The target is 2-dehydropantoate 2-reductase from Pseudomonas, an enzyme of pantothenate biosynthesis. The site combines an exposed strand edge, neighboring helices and a largely hydrophobic surface bordered by polar loops, and the binder was a 75-residue minibinder. All structures and outcomes described here were computed, and none was tested by experiment.

Target sequence: MLVACKAYDAEQAVAQLAPRLAAHADVILLQNGLGSQDAVAARIPHIRCVFASSTEGAFLESDWRVRLAGHGFNWLGDVSNPTAPALLQDLHASGIPHEWTPDILTRLWRKLALNCAINPLTVLHDCRNGGLLEHACEVATLCAELSDLLGRCGQPAAAHDLHAEVLRVIHATAANYSSMYQDVLHGRRTEISYLLGYACAAAVRHRCPAAHLQQLQTRLTAHLAHKGLRTD

Starting binder: MRYRAHADFLNFDGRRRVAAVHLRPARDDDPDYVADLPGGNIAISFTITDLRQLWLLLLWVQNTGEDVEDMRRRR

Predicted complex (target, then binder):
């Protein structure tokens, strides 16, 4: 089963669909951020959950037809079982760029950190990713806090050259609006609780000083409330 | 290879969005159907040969949060 809803819907969706799962089904979780995967796994403890992190972008060309919006990749993993599921054979045969990794949590944490350093600022500054080059001090400060947080979460590999990677992503996607910006623009609920909110909660759990991340969450929450959007 | 896709559209806060797709190998007798389910949910069953296209569609839907009604309105 491929779970493709927003992070905030994933647990409820799987809970409703669980009675129809075959005993040997694999559940593939495509969600952005962190937290939804563990919540889903807790609802289906006898079913294998595979975590995924994707950097593929797509845009709608016509009804039910999408195009690749650039180069991307998919990492899949299961921390409890190193054996790749049979689905990976289908991904390979279909030309889906992917890798089975023992380090899927490192990929998810690094993508979370990249999101926290970019997406909230694009909303607050009302800009494309490239507009963040005008806010280099804010980005640098967030990267320093995120790097410390990642180390305290047991993810030192995800912290490696984080600031340089954030700048590389800003440059490579300079013309794009972030996914959080697009959600706000279209009056949609954001995934804040599974992104910046998850990072801030992790900072509290690990007693990590993260004043600028917490201020960023406060600013973003106030901005979303002013737009009439859910803040969770 | 031919895949049987069973797509569940669940009602989230009054909006119907794709939540999950179940995949298996297709059978020759697999009928296409749309079923209205309790709670305002919909299930759609169909056969595909292009898993690459389905994968990109699910990534697009997941990233945008578009529902069936939003997709229809963009026509």
């Amino acid at each position: 089963m491929l779970v493709a809803c927003k992070a905030y819907d994933a647990e409820q969706a799987v809970a409703q669909l669980a009675p129809r799962l075959a005993a040997h089904a694999d559940v593939i979780l495509l969600q952005n951020g962190l937290g939804s995967q563990d919540a889903v796994a807790a609802r289906i403890p006898h079913i294998r959950c595979v975590f995924a992190s994707s950097t593929e972008g797509a845009f709608l060309e016509s009804d039910w037809r999408v195009r690749l919006a650039g180069h991307g990749f998919n990492w899949l993993g299961d921390v409890s079982n190193p054996t790749a599921p049979a689905l990976l054979q289908d991904l390979h045969a279909s030309g889906i760029p992917h890798e089975w990794t023992p380090d899927i949590l490192t990929r998810l944490w690094r993508k979370l950190a990249l999101n926290c350093a970019i997406n909230p600022l694009t909303v607050l500054h009302d800009c494309r990713n490239g507009g963040l080059l005008e806010h280099a001090c804010e980005v640098a400060t967030l990267c320093a806090e995120l790097s410390d947080l990642l180390g305290r979460c047991g993810q030192p590999a995800a912290a490696h050259d984080l600031h340089a990677e954030v700048l590389r992503v800003i440059h490579a996607t300079a013309a794009n609006y972030s996914s959080m910006y697009q959600d706000v623009l279209h009056g949609r609920r954001t995934e804040i609780s599974y992104l910046l909110g998850y990072a801030c909660a992790a900072a509290v759990r690990h007693r990590c000083p993260a004043a600028h991340l917490q201020q960023l969450q406060t600013r973003l929450t106030a901005h979303l409330a002013h737009k009439g959007l859910r803040t969770d | 290879m031919r895949y049987r896709a069973h797509a569940d559209f669940l009602n989230f806060d009054g909006r119907r969005r794709v939540a999950a797709v179940h995949l298996r190998p297709a059978r020759d007798d697999d009928p296409d159907y749309v079923a209205d389910l309790p709670g305002g949910n919909i299930a759609i069953s169909f056969t595909i040969t292009d898993l690459r296209q389905l994968w990109l569609l699910l990534l697009w839907v997941q990233n945008t949060g578009e529902d069936v009604e939003d997709m229809r309105r963009r026509r």

In the starting model, the binder's second strand paired with the backbone of target Leu2, Ala4 and Cys5, while its first strand lay along the target helix carrying Asp9 to Arg20. The binder's first helix covered a broad surface that included target Leu30, Glu56, Val66 and Ile96, and its second helix reached target Trp64.

## Round 1: Y3H and Q62W

Together, Y3H and Q62W scored far below the starting design. Binder His3, in the first strand, kept the tyrosine's hydrogen bond to target Asp90. In the first helix, Gln62 had touched target Ala4, and the tryptophan extended to Leu30, Gln31 and Asn32, but binder Ala19 lost its backbone bond to target Cys5. The rigid indole may have pried at the strand pairing, although neither edit was tested alone.

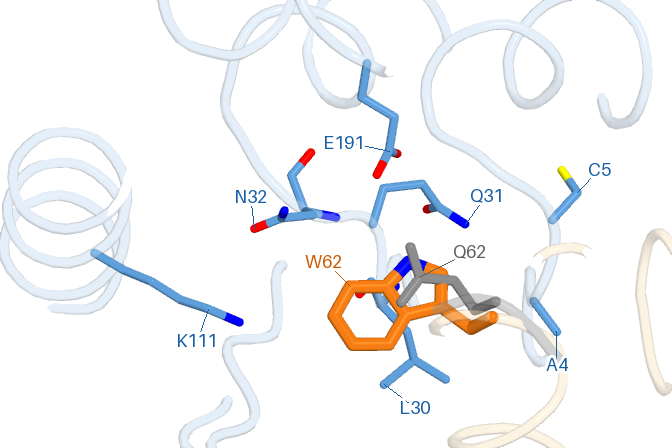
Q62W near target Ala4, Leu30, Gln31 and Asn32, with the old side chain gray, the new one orange and target residues blue. Each close-up shows one of several predicted models, with close polar atoms joined by dashes; the text goes by what most predictions agree on, which may be fewer bonds.

## Round 2: W60H

W60H, in the first helix, left predicted affinity about unchanged and was not kept. The tryptophan had rested against target Ala58, Phe59, Leu60 and Val66. Histidine hydrogen-bonded to the Ala58 backbone and still touched the others, so a polar contact plausibly made up for the smaller ring.

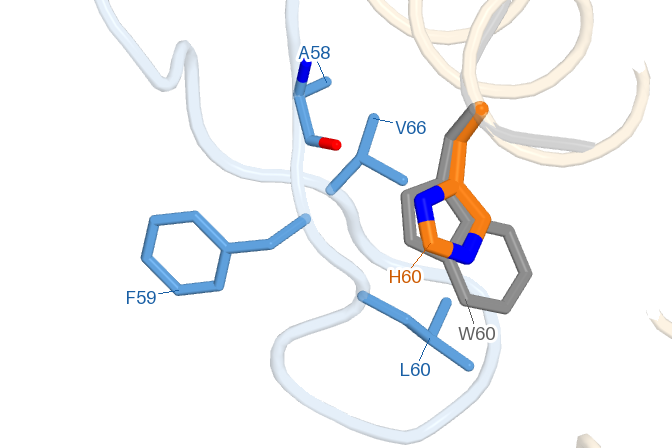
W60H beside target Ala58, Phe59, Leu60 and Val66.

## Round 3: F12W, W55M and T64H

With F12W, W55M and T64H, predicted affinity was lower than at the start. Binder Trp55, in the first helix, had filled a pocket of target Leu2, Leu30, Asn74, Leu91 and Ile96, hydrogen-bonding to Glu56 and Asn74. Methionine reached only Ile96. Binder Trp12 stayed against target Asp9 and Ala13, and binder His64 kept the backbone bond to target Arg188, making the vacated pocket the likeliest cause.

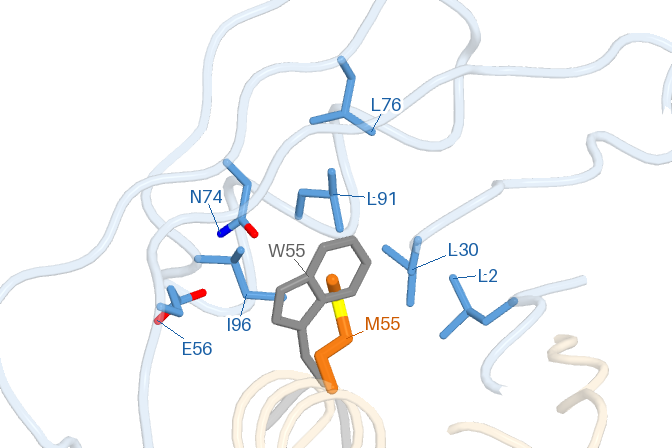
W55M among target Leu2, Leu30, Asn74, Leu91 and Ile96.

## Round 4: F12R

F12R scored level with the start, which remained the best design so far. This first-strand phenylalanine had covered target Asp9, Gln12 and Ala13, whereas arginine concentrated on Asp9, forming a salt bridge and bonding to its backbone. Binder Leu10 also left target Leu17. The charge pair seems to have roughly repaid the lost packing.

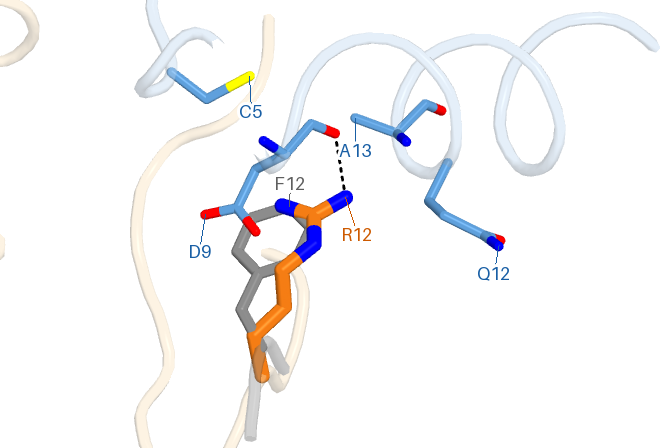
F12R with target Asp9, Gln12 and Ala13.

## Round 5: D8F and N63D

The pair D8F and N63D was computed to be favorable, and both edits were carried forward. On the first strand, Phe8 gave up the aspartate's salt bridge to target Arg20 and lay against both Leu17 and Arg20, whose long side chain suits an aromatic neighbor. In the first helix, Asp63 kept the backbone bond to target Lys6 but lost the hydrogen bond to Asn32. Binder Ala19, Ala20 and Leu37 gained contacts too, suggesting a snugger sheet, though the credit cannot be divided between the edits.

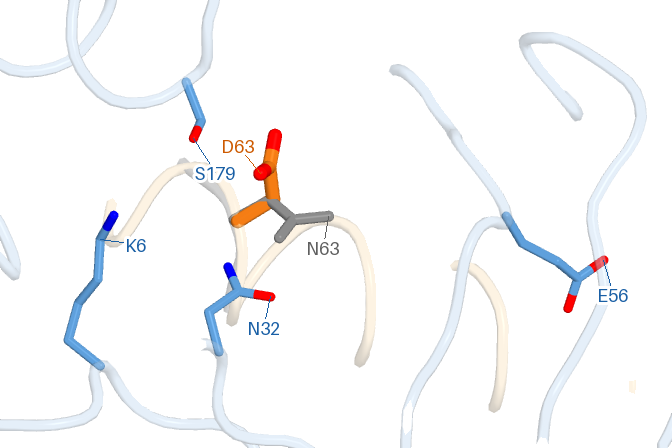
N63D near target Lys6, Asn32, Glu56 and Ser179.

## Round 6: L37I, S45A and W60H

L37I, S45A and W60H made no clear difference against the new best design and were dropped. In the third strand, Ile37 met target Arg20 as leucine had, while position 45 in the fourth had no lasting target contact with either side chain. Binder His60 again traded some ring packing for a bond to the backbone of target Ala58.

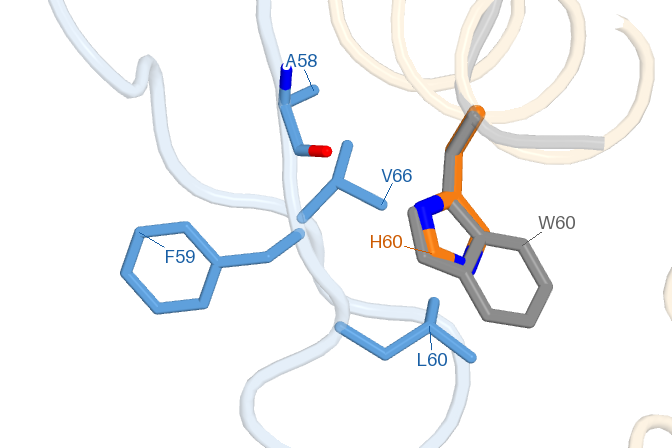
W60H facing target Ala58, Phe59 and Leu60.

## Round 7: A35E

A35E was computed to be neutral and was not retained. The third-strand alanine had made no consistent contact, and glutamate formed a salt bridge with target Arg20, while binder Met71 slipped off target Trp64. Surface salt bridges often yield little because both charges must shed water, which may apply here.

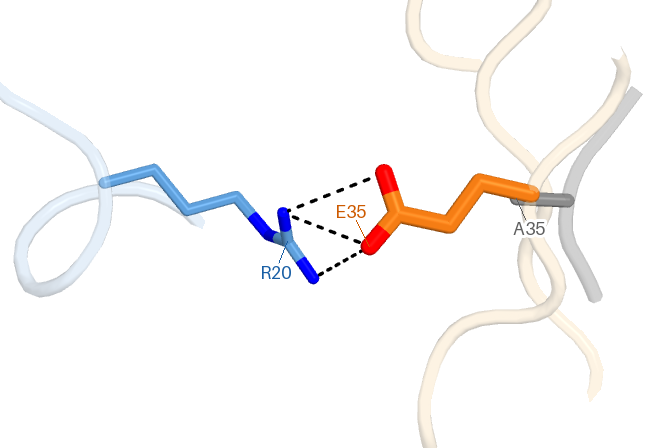
A35E with target Arg20.

## Round 8: W60H and M71Q

Combining W60H with M71Q left predicted affinity essentially where it was, and neither was kept. Binder His60 bonded to the backbone of target Ala58 as before. In the second helix, Gln71 lost the methionine's contact with target Trp64 and only grazed target Leu60 and Asp63. Binder Leu57 came against that tryptophan, perhaps compensating.

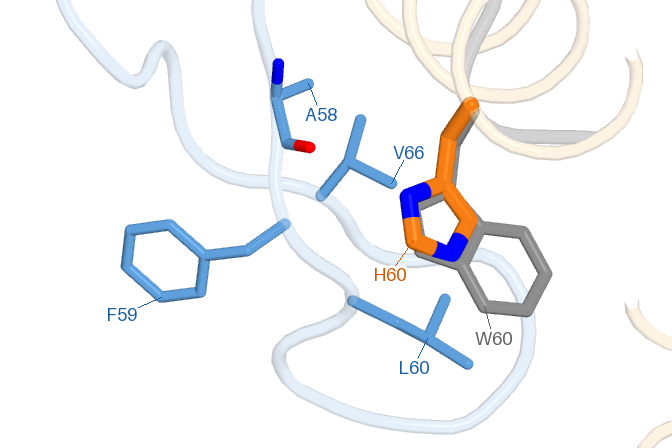
W60H alongside target Ala58, Phe59 and Leu60.

## Round 9: H22I and E69I

H22I with E69I scored on a par with the best design so far, which stood. On the second strand, Ile22 kept the histidine's contact with target Met1 and added Leu21. In the second helix, Ile69 reached target Trp64, which the glutamate had not. Binder Ala19, Ala20 and Leu56 lost some packing, possibly cancelling these hydrophobic gains.

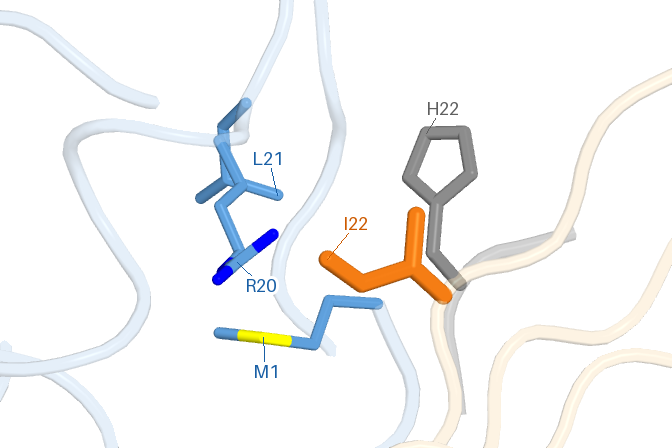
H22I near target Met1, Arg20 and Leu21.

## Round 10: L56R

L56R had no appreciable effect on the score and was set aside. The first-helix leucine had touched target Ala58 and Val66, while arginine turned to target Glu56. Binder Arg52 lost its own salt bridge to that glutamate, so one arginine effectively replaced another. Binder Gln53 and Leu57 also let go of target Val66, and the contacts do not show why this cost so little.

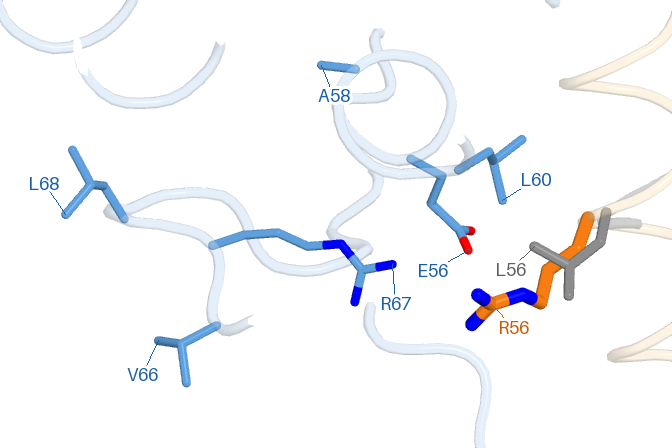
L56R among target Glu56, Ala58, Val66 and Leu68.

## Round 11: A7F, V21P and M71Y

The variant with A7F, V21P and M71Y was far inferior by the score. Binder position 7 remained off the interface, and Tyr71 met target Trp64 as methionine had. Pro21 sat in the binder's pairing strand and kept a backbone bond to target Leu2, but nearby Ala19 lost its bond to target Cys5, and Ala20 left target Val3. Proline lacks an amide hydrogen and restricts the backbone, so distortion of this strand is the most plausible explanation.

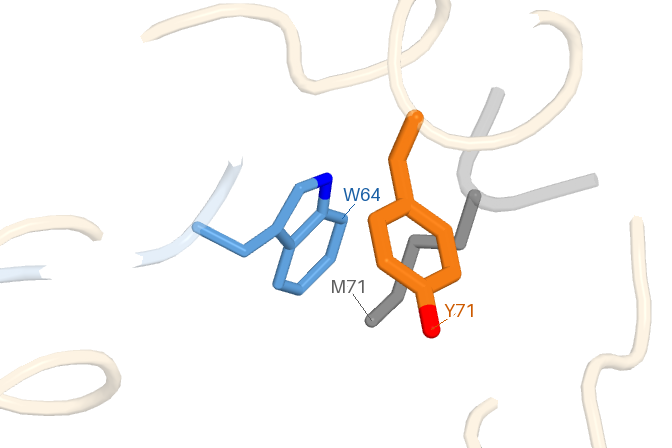
M71Y beside target Trp64.

## Round 12: W55Y and L56F

Predicted affinity held steady with W55Y and L56F, which were not adopted. Binder Tyr55 lost the tryptophan's contact with target Leu2 but preserved the rest of the pocket and the hydrogen bond to Asn74. Binder Phe56 lay against target Glu56 and Leu68 instead of Ala58 and Val66, and the salt bridge from binder Arg52 disappeared. Compared with the earlier methionine, an aromatic ring bearing a donor appears an adequate substitute at position 55.

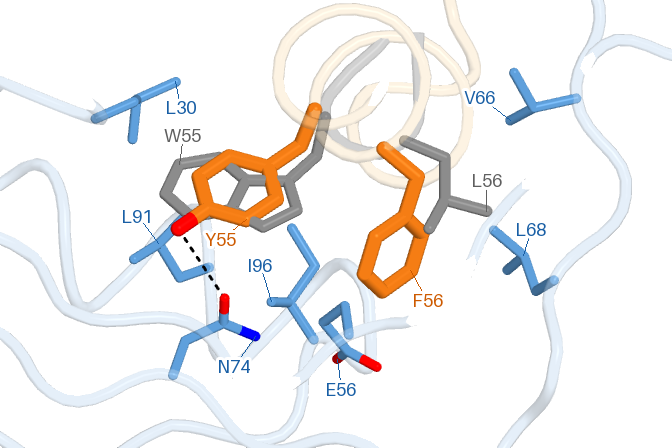
W55Y and L56F with target Leu30, Glu56, Leu68, Asn74 and Ile96.

## Round 13: V18L, Q62R and M71L

V18L, Q62R and M71L scored above the best design so far, and all were carried forward. Binder Arg62 retained the glutamine's contacts with target Ala4, Leu30 and Gln31, adding hydrogen bonds to the Leu30 backbone and to Asn32. Binder Asp63 also bonded to Asn32. Neither Leu18 nor Leu71 of the binder touched the target consistently in this model, so the polar network probably drove the gain, despite the like charge of target Lys111 nearby.

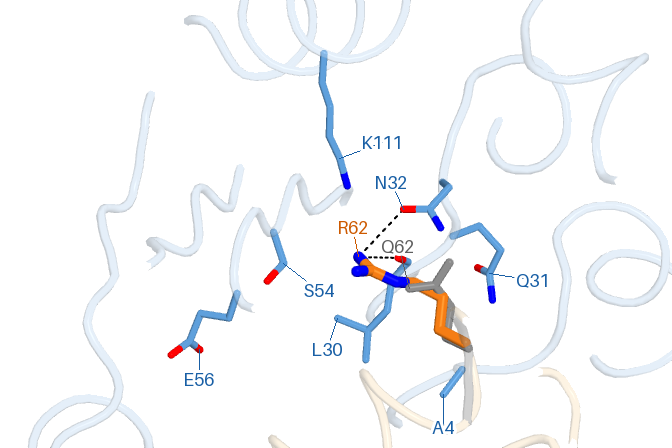
Q62R among target Ala4, Leu30, Gln31, Asn32 and Lys111.

## Round 14: L37A, L59Y and R62S

L37A, L59Y and R62S were computed to be unfavorable as a set. Binder Ser62 held on to target Ala4 but fell short of Leu30, Gln31 and Asn32. Binder Ala37 lost a glancing contact with target Arg20, while Tyr59 kept the leucine's packing and added a bond to the backbone of target Glu56. Removing the arginine's network is the simplest reading, though the other edits may have contributed.

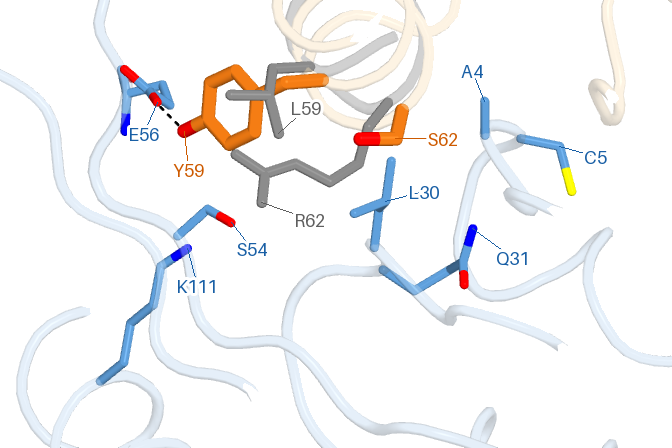
R62S and L59Y near target Ala4, Leu30, Ser54 and Glu56.

## Round 15: L10P and L23K

Predicted affinity was lower after L10P and L23K. Binder Leu10 had spanned target Ala13 and Leu17, and proline touched only Ala13. On the second strand, Lys23 exchanged a marginal contact with target Leu2 for packing against Leu87 and a salt bridge to Asp90. Any benefit there was probably outweighed by placing proline in the first strand.

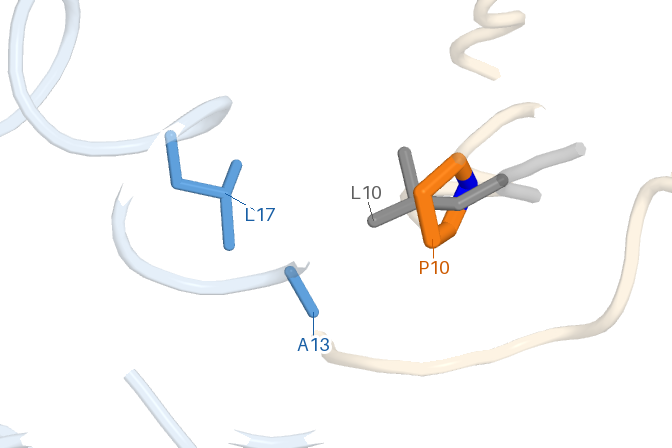
L10P with target Ala13 and Leu17.

## Round 16: H22I and W60H

H22I and W60H together roughly tied with the best design so far and were left out. Binder Ile22 again added target Leu21, and His60 again found the backbone of target Ala58, while binder Glu66 lost its salt bridge to target Arg188. Both substitutions appeared to be tolerated, as in earlier rounds.

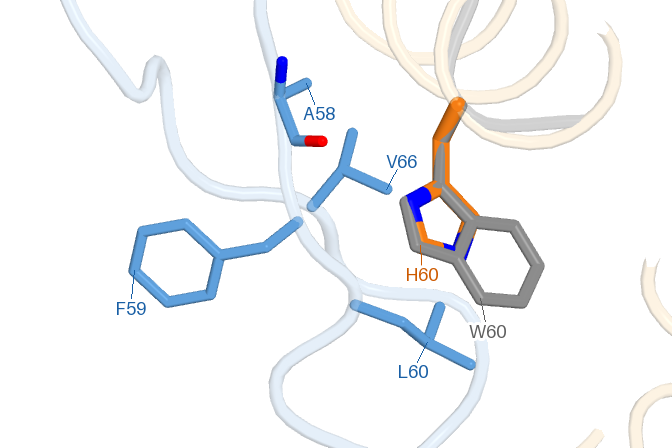
W60H next to target Ala58, Phe59 and Leu60.

## Round 17: L51H, W60Y and D63A

The first-helix edits L51H, W60Y and D63A were jointly inferior by the score. Binder His51 lost the leucine's contact with target Asp90, while bonding to Ser94 and touching Ile96. Tyr60 reproduced the tryptophan's contacts, and Ala63 kept its backbone bond to target Lys6 but lost Asn32. Position 51 or 63 seems the likelier cause, although the Asn32 bond had also been lost in the favorable fifth round.

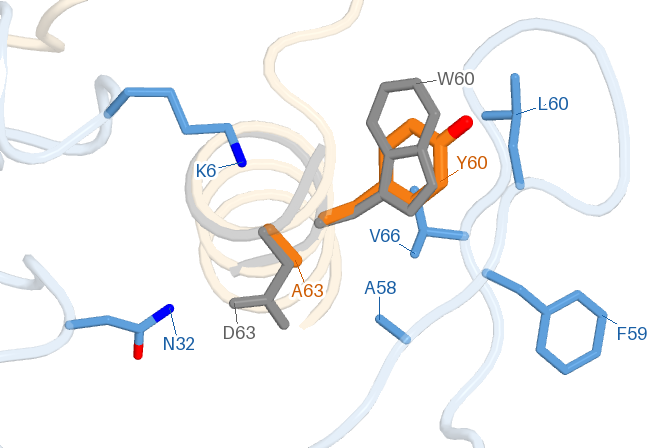
W60Y and D63A with target Lys6, Asn32, Ala58, Phe59 and Leu60.

## Round 18: R72I

R72I gave higher predicted affinity and was kept. The second-helix arginine had made no stable target contact, whereas isoleucine settled against target Trp64. Binder Phe46 and Leu54 joined it there, although contacts between the second strand and target Met1 and Cys5 thinned. This edit was made alone, so the gain belongs to it, probably through a hydrophobic cluster around the indole.

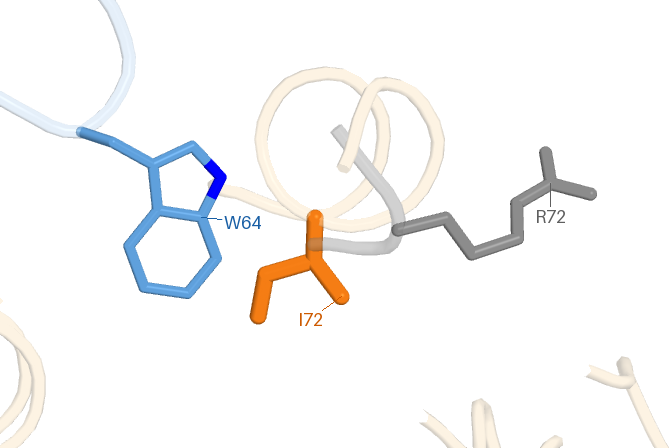
R72I beside target Trp64, with the old binder superimposed on the new pose.

## The best design and what the target wants

The best design overall carried D8F, V18L, Q62R, N63D, M71L and R72I. It scored far above the start, and its interface was predicted with confidence.

Final binder: MRYRAHAFFLNFDGRRRLAAVHLRPARDDDPDYVADLPGGNIAISFTITDLRQLWLLLLWVRDTGEDVEDLIRRR

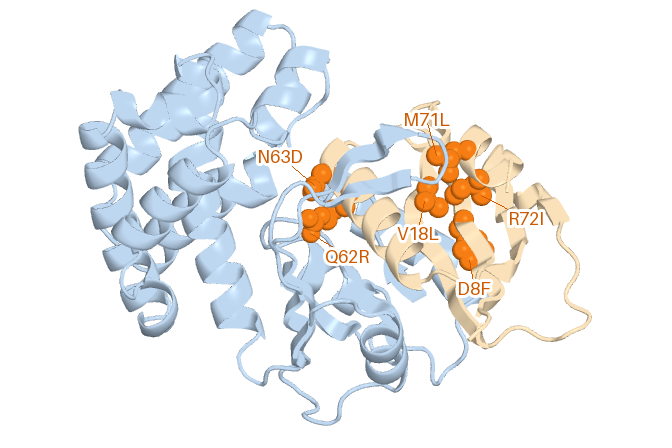
The whole final complex, with the target pale blue, the binder pale orange and side chains that differ from the start as orange spheres.

The predictions favor a binder whose second strand pairs cleanly with target Leu2, Ala4 and Cys5 through positions 19 and 21. Beside it, they favor hydrophobic side chains at binder positions 8 and 10, against target Ala13, Leu17 and Arg20.

In the binder's first helix, position 55 appears to need a large aromatic residue able to bond to target Asn74, either tryptophan or tyrosine. Position 62 did best as arginine, a long, flexible donor reaching target Leu30 and Asn32, with binder Asp63 alongside and Leu51 retained. In the second helix, isoleucine at 72 helps enclose target Trp64. Only that last preference rests on an isolated gain, and the others are inferred from combined edits.

Binder positions 12, 22, 56 and 60 tolerated some substitution, and new salt bridges at 12, 35 and 56 brought no net benefit. The predictions argue against proline in the interface strands, a side chain that underfills the pocket at 55, and either a bulky ring or a very short residue at 62.